# Side-chain chemistry at a nanobody interface with the Methylobacterium Killer protein

A surface that mixes charged and nonpolar groups poses a chemical problem: a binder must cover the nonpolar parts while compensating the charges it deprives of water. The site considered here, on the Killer protein from Methylobacterium, has basic, acidic and aliphatic side chains on helices, beside an isoleucine and a proline in a loop. All structures and binding outcomes described here are computed rather than measured.

Target sequence: MIQSFHDSMTEAVFRGRCPKGFPADLFKAARRRLIALDGATALDDLKIPTSNRLHPLTADRAGQHAIAVNDQFRICFVWTDAGPERVEFTDYH

Starting nanobody sequence: QLQLVESGGGLVQAGGSMRLSCAASRNVIDDYVGWHRQAPGKQRELVAKIFRDETGYADSVKGRFTISRDNTKNTVYLQMNSLKVEDTAVYYCAAIDLDEGENYWGQGTQVTVSS

Predicted complex (target, then binder):
Amino acid sequence: MIQSFHDSMTEAVFRGRCPKGFPADLFKAARRRLIALDGATALDDLKIPTSNRLHPLTADRAGQHAIAVNDQFRICFVWTDAGPERVEFTDYH
Amino acid sequence: QLQLVESGGGLVQAGGSMRLSCAASRNVIDDYVGWHRQAPGKQRELVAKIFRDETGYADSVKGRFTISRDNTKNTVYLQMNSLKVEDTAVYYCAAIDLDEGENYWGQGTQVTVSS
């Protein structure tokens, strides 16, 4: 289960609200990924579907993983034994 | 709402085979569906999962268990081959509705593997 969010925008999307400034055409797809992340019991659960493109992050985000929403946006998180933390919807730099 | 009903459990000798069924009250192709098991005194663990055409397995059951889905019957199966005594557990079908964010669980079916 998700333990924490990086920001209120990501939390609002998870709870079923589309905040102002959020890409409305991505709201459903982003929320589906957040729901899948919340339900994951292990990091490897997120390898399915392969379109998640689950991968570790490096440099300033070392210790994080990401799953894709589309070619421009992703969900980043820290995986812990209690579940994902600091969950963040963001773009690729 | 989603209802899940497991069936097919029972007693089997080690080395034997058994197939579990999870009947869903609607189509579940777009849901995460999985089989979990809980042995006495142990934590519940994911055994196998299916989402659309993709499957995943716990290391302890790879090569022995196969998850599948028949969309015409709204049913998810777990084929268990080469059963071991340590496979003895209550097996639960579970689904995550990705649109509503709800988790659904069946009541479980007992599998007992005797030596």

In the starting model, the binder's CDR3 loop meets target R31, R32, I35, A36 and G39, while CDR2 meets target D45, I48, P49 and T50. Binder Y32, in CDR1, spans the two patches. Each step makes substitutions in the parent sequence, meaning the best binder so far.

Step 1. In comparison to the parent sequence, the binder carrying D99→Y shows a large loss of predicted affinity. In CDR3, D99 forms a salt bridge with target R32, and its backbone hydrogen-bonds to target R31. Tyrosine removes the charge and adds bulk, either of which may explain why the variant cannot be placed reliably on the target.

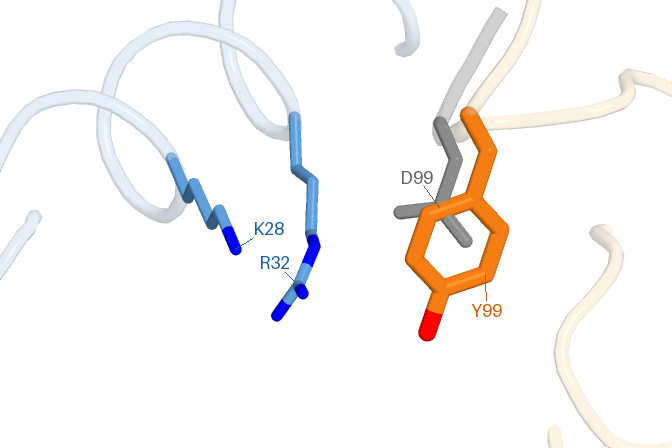
Binder D99→Y near target K28 and R32, with the old side chain gray, the new one orange and target residues blue. These views use one predicted model apiece and draw its polar contacts as dashes; some don't hold up in repeat predictions, and the text doesn't count them.

Step 2. For the D99→S variant, we would expect weaker binding than for the parent sequence. Serine only grazes target R31, the salt bridge is gone, and neighbouring binder L98 no longer rests against target R32. Since a small residue also fares worse, bulk alone seems insufficient to explain step 1, and D99 stays.

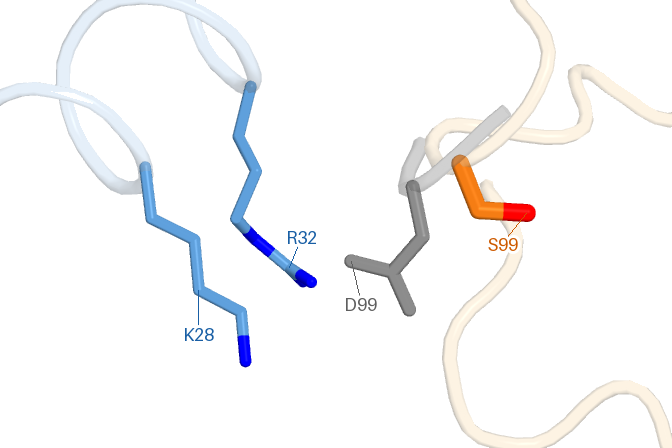
Binder D99→S beside target K28 and R32.

Step 3. The N103→H variant is predicted to bind more avidly than the parent sequence. This CDR3 asparagine has no persistent target contact, whereas histidine just reaches target D38 and G39. The ring may extend the edge of the interface, although such light contact explains little. H103 is carried forward.

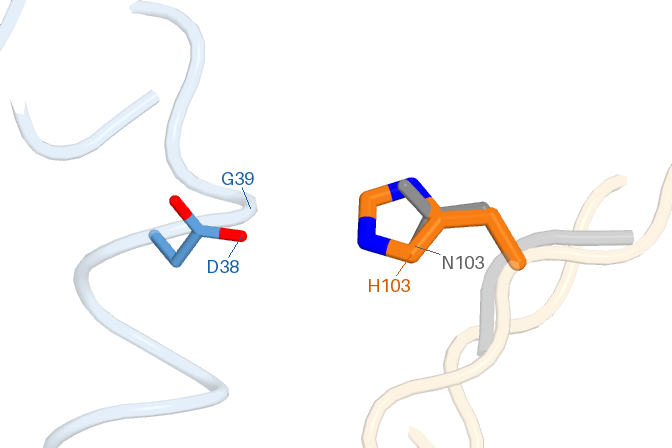
Binder N103→H beside target D38 and G39.

Step 4. On this prediction, D30→Y, D99→Q and G101→Y together would make binding much weaker. In the parent sequence, the backbone of CDR1 residue D30 hydrogen-bonds to target R32, and CDR3 residue G101 brushes target I35. No dependable complex emerges for the variant. Loss of the D99 charge is a plausible cause, but is not isolated here.

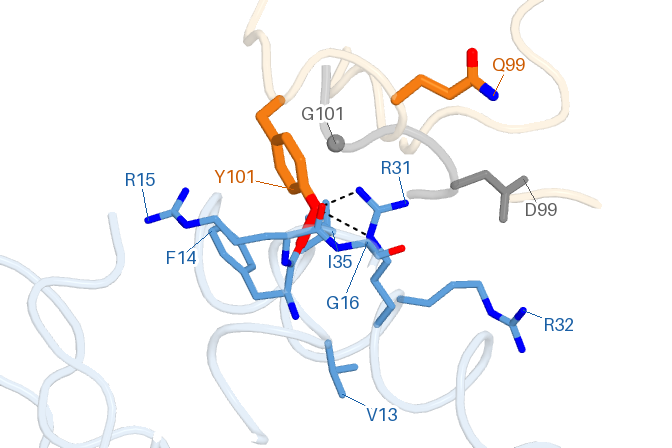
Binder G101→Y and D99→Q, with target F14, R31, R32 and I35.

Step 5. The complex formed with the binder bearing F51→E is predicted to be far looser than with the parent sequence. F51, in CDR2, lies against target P49, a favourable pairing of an aromatic ring with proline. Glutamate leaves the binding geometry uncertain, perhaps because a carboxylate is costly to dehydrate against this nonpolar patch.

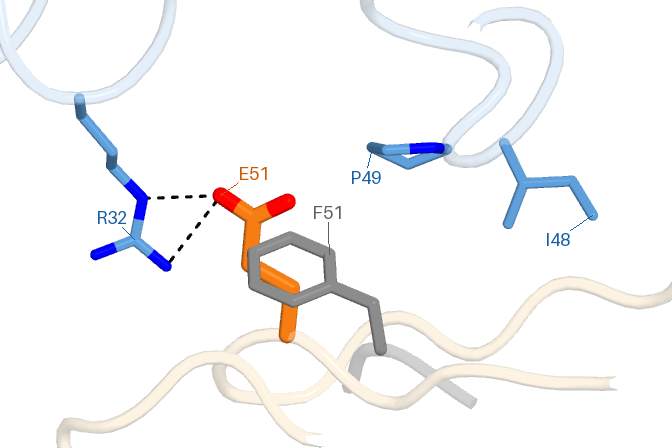
Binder F51→E, with target R32, I48 and P49.

Step 6. Relative to the parent sequence, the binder carrying D30→Y alone shows a loss of computed affinity. The backbone hydrogen bond to target R32 disappears, and tyrosine finds no lasting partner. A close approach of like charges, between binder R52 and target R32, also disappears, but any relief seems insufficient. Aspartate may help position CDR1, and it is retained.

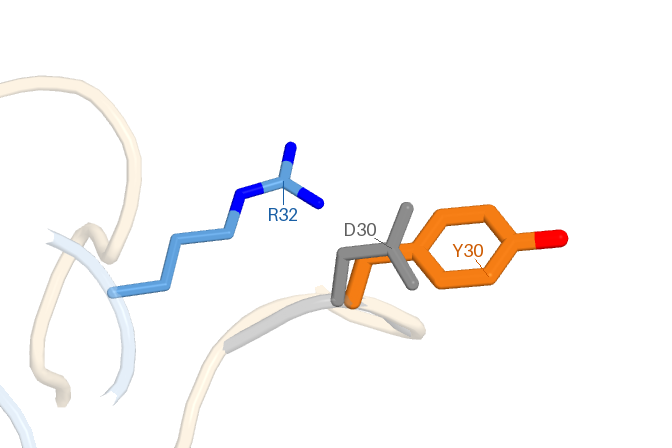
Binder D30→Y near target R32.

Step 7. For the Y32→R variant, we would expect binding to be far weaker than that of the parent sequence. Binder Y32 rests on target A36 and P49 and hydrogen-bonds to the backbone of target I48. With arginine, no convincing arrangement is found. In this background, another cation near binder K49 and R52 may be a poor exchange for those contacts.

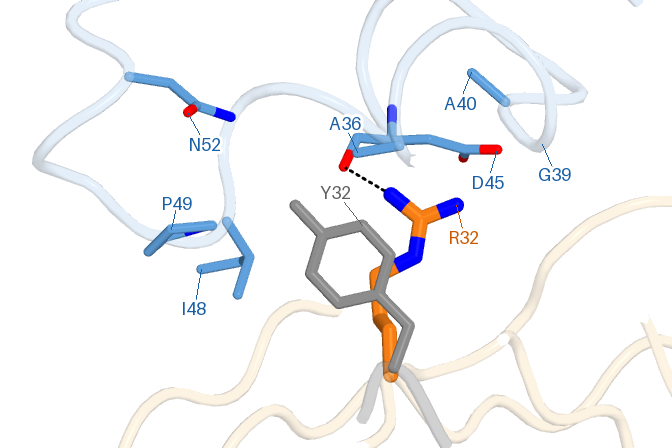
Binder Y32→R, with target A36, D45, I48 and P49.

Step 8. The variant with D99→W, G101→M and H103→R is expected to bind much less avidly than the parent sequence. These substitutions enlarge three CDR3 residues and remove the charge that pairs with target R32. The model is too uncertain to show new contacts, though the result agrees with the earlier replacements of D99.

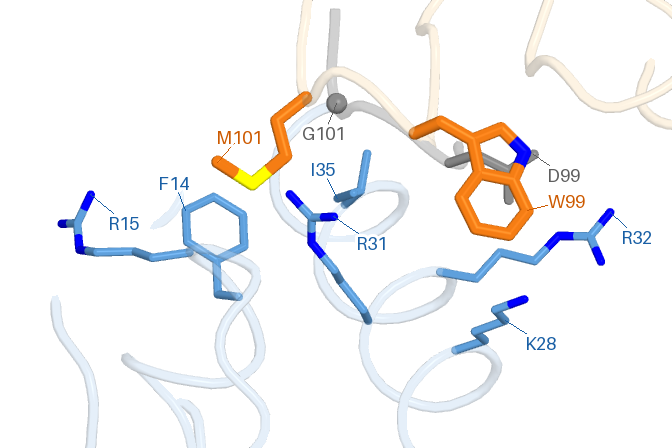
Binder G101→M and D99→W, with target F14, R31, R32 and I35.

Step 9. On this prediction, F51→Q, E54→T and E100→W would weaken binding greatly. In CDR2, E54 lies along target I48, P49 and T50, hydrogen-bonding to both the backbone and side chain of the last. In CDR3, E100 merely skims target R31 and I35. Threonine may be too short to replace E54, and glutamine too polar to replace F51, but without a trustworthy complex or separate tests the cause stays open.

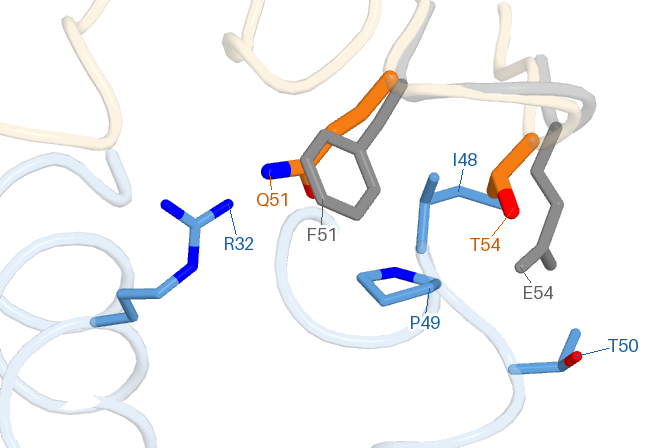
Binder E54→T and F51→Q laid onto the earlier design's pose, with target R32, I48, P49 and T50.

Step 10. The complex with the binder bearing Y32→R, F51→I and R52→E is predicted to be tighter than with the parent sequence. Binder I51 covers target I48 as well as P49. Binder E52 lies against target P49 and removes the positive charge close to target R32. Binder R32 trades the tyrosine's contacts for glancing ones with target G39 and D45. Because Y32→R alone fares badly, its companions appear to offset or accommodate it, although neither can be credited separately. All three are carried forward.

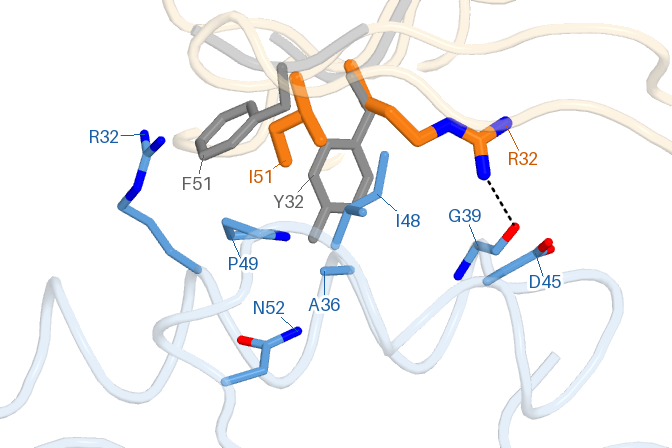
Binder Y32→R and F51→I, with target G39, D45, I48 and P49.

Step 11. Compared with the new parent sequence, the binder carrying K49→R, L98→V and D99→G shows a large loss of modelled affinity. In the parent, CDR2 residue K49 forms a salt bridge with target D45, and L98 sits against target R32, I35 and A36. The variant has no well-defined placement. Valine's shorter reach, the missing D99 charge and arginine's bulk could each contribute.

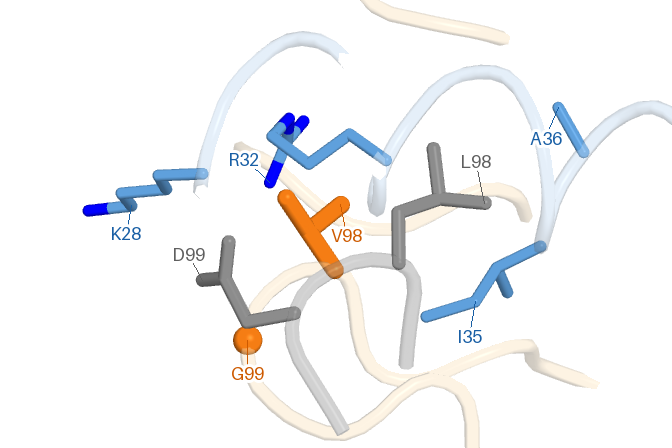
Binder L98→V and D99→G laid onto the earlier design's pose, with target K28, R32, I35 and A36.

Step 12. For the R32→Q variant, we would expect binding on par with that of the parent sequence. Faint contacts with target G39 and D45 give way to one with target A36, and binder K49 loses its salt bridge to target D45. Neither that bridge nor the arginine appears essential here. The parent sequence is kept.

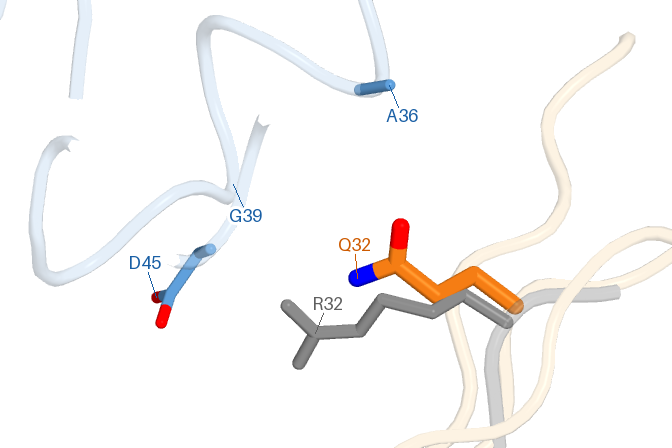
Binder R32→Q, with target A36, G39 and D45.

Step 13. The variant combining R32→Q, I51→L and T55→P is predicted to bind far less avidly than the parent sequence. Leucine keeps contact with target P49 but loses I48, which binder position 55 still only brushes. Binder K49 exchanges its salt bridge for a hydrogen bond to the backbone of target I48, and binder L46 meets target D45. As R32→Q alone is neutral, suspicion falls on leucine's different branching or proline's constraint on the CDR2 backbone.

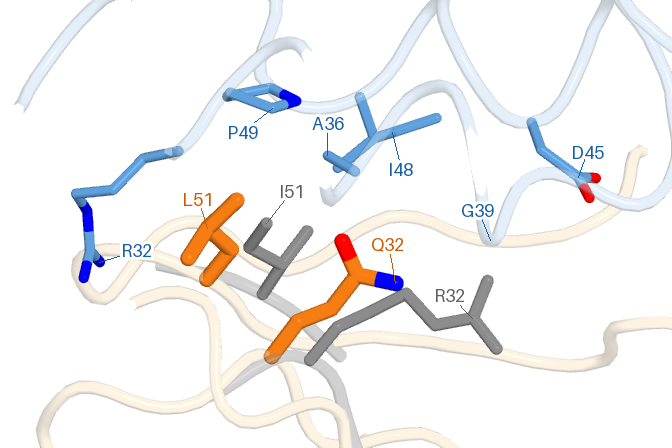
Binder I51→L and R32→Q, with target A36, D45, I48 and P49.

Step 14. On this prediction, I51→T would make binding much weaker. Threonine is β-branched like isoleucine, but smaller and more polar, and the variant adopts no reliable orientation. Target I48 and P49 seem to require a substantial hydrophobic partner at this position.

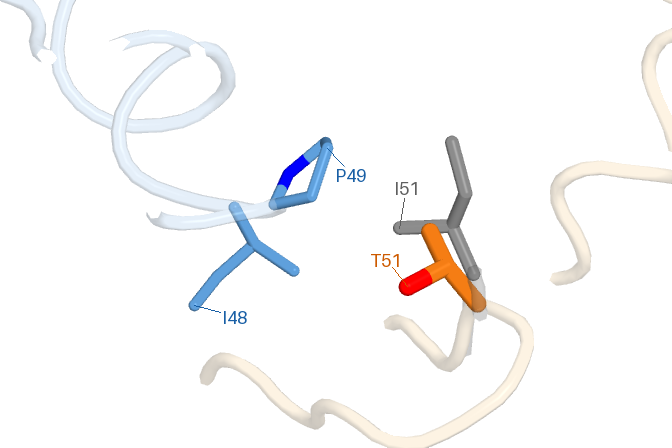
Binder I51→T beside target I48 and P49.

Step 15. The complex with the binder bearing R32→K, T55→D and G101→W is expected to be much looser than with the parent sequence. Tryptophan reaches well beyond glycine, lying against target F14 and I35 and hydrogen-bonding to target D38. Binder K32 and D55 remain marginal, near target G39 and I48 respectively. The contacts do not explain the loss.

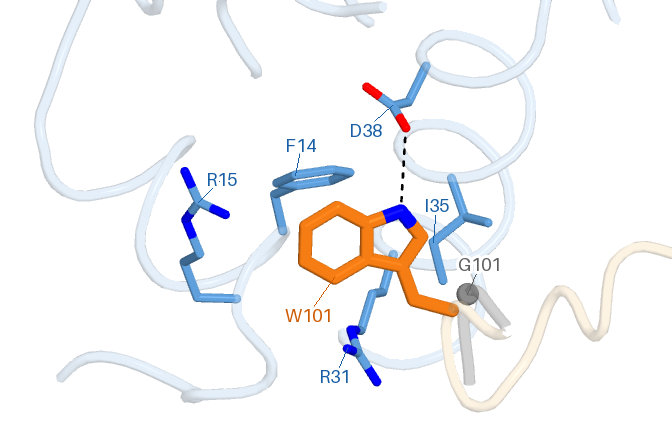
Binder G101→W, with target F14, I35 and D38.

Step 16. In comparison to the parent sequence, the binder carrying K49→L, E54→H and D99→N shows a large loss of predicted affinity. L49 still touches target D45 and I48, but forms no salt bridge. H54 contacts only target P49, forfeiting the hydrogen bonds to target T50. N99 offers target R32 a hydrogen bond in place of an ion pair, and binder D30 loses its bond to that arginine. New salt bridges, from binder R32 to target D45 and binder E52 to target R32, apparently cannot compensate.

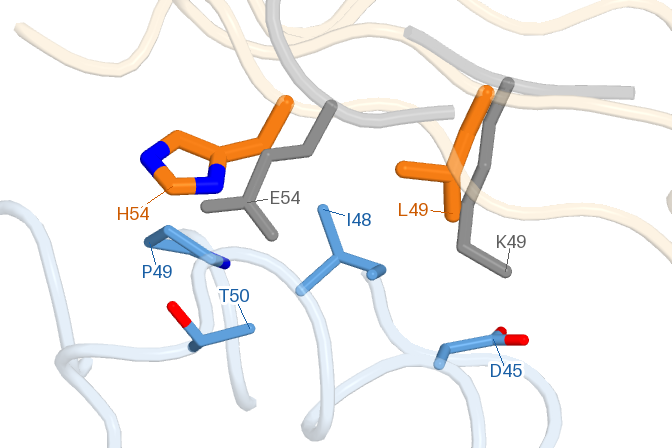
Binder E54→H and K49→L, with target D45, I48, P49 and T50.

Step 17. For the K49→H variant, we would expect stronger binding than for the parent sequence. Histidine gives up the salt bridge but stays against target D45 and I48, and binder R32 now hydrogen-bonds to the backbone of both. Replacing a long cation with a compact, largely neutral ring may allow that arginine to settle. H49 is carried forward.

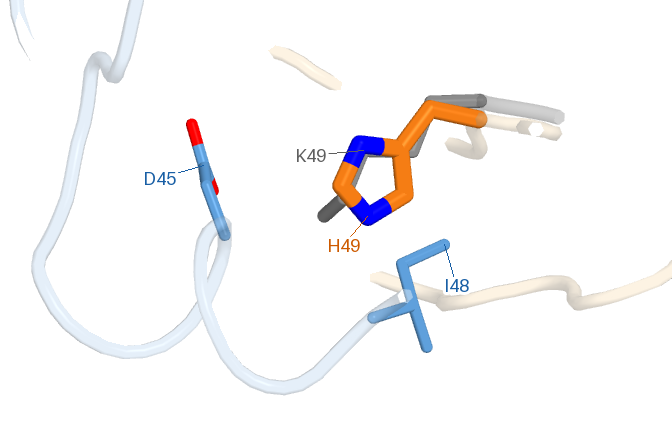
Binder K49→H beside target D45 and I48.

Step 18. The variant with R32→Y, G56→Y and H103→N is predicted to bind much less avidly than the parent sequence. Y32 rests on target A36 and I48 and keeps the hydrogen bond to the latter's backbone, but loses the one to target D45. In CDR2, Y56 lies against target D44 and I48, where glycine made scant contact, while N103, like histidine, grazes target G39. Undoing earlier substitutions or sacrificing glycine's flexibility may be responsible, but these effects are not separated.

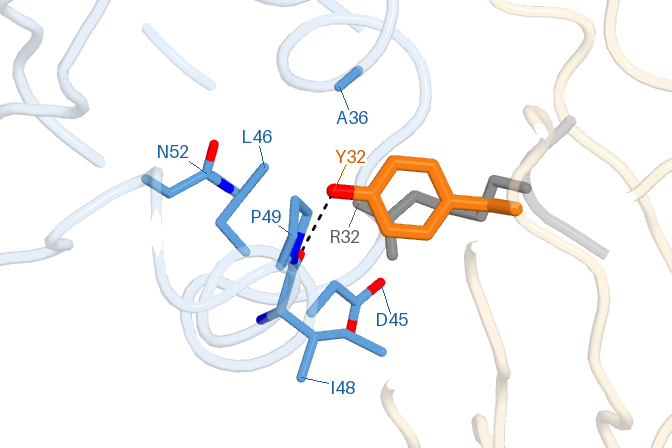
Binder R32→Y, with target A36, D45, I48 and P49.

The best design overall is that of step 17. It carries Y32→R, K49→H, F51→I, R52→E and N103→H, has a confidently modelled interface, and is predicted to bind far better than the starting nanobody.

Final sequence: QLQLVESGGGLVQAGGSMRLSCAASRNVIDDRVGWHRQAPGKQRELVAHIIEDETGYADSVKGRFTISRDNTKNTVYLQMNSLKVEDTAVYYCAAIDLDEGEHYWGQGTQVTVSS

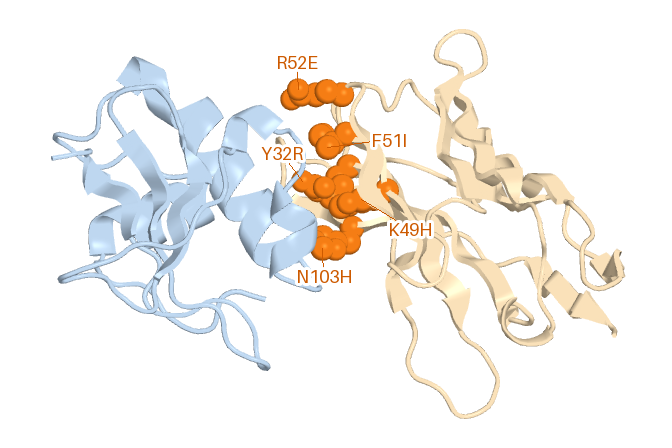
The final complex, with the target pale blue, the binder pale orange and side chains that differ from the start as orange spheres.

Against the target's basic helix, the predictions favour aspartate at binder position 99 to pair with target R32; every variant that replaces it fares worse. They also favour keeping binder D30, whose backbone meets the same arginine. Aliphatic binder residues I96 and L98 cover the adjoining helical surface, although neither is tested alone, and histidine is preferred to asparagine at peripheral position 103.

Around target I48 and P49, the predictions favour a hydrophobic residue at binder position 51, with isoleucine accompanied by glutamate at 52 in the best design. They support keeping binder E54 for its hydrogen bonds to target T50, though only on the evidence of combined substitutions. Histidine is preferred to lysine at binder position 49, where it appears to let binder R32 engage the target backbone.

The predictions disfavour polar residues at binder position 51, removal of the charge at 99, and arginine at 32 without accompanying changes in CDR2. They also caution against counting on extra contacts: variants with large aromatic residues at binder positions 56 or 101 can reach additional target residues, yet in the combinations tried all are expected to bind much more weakly.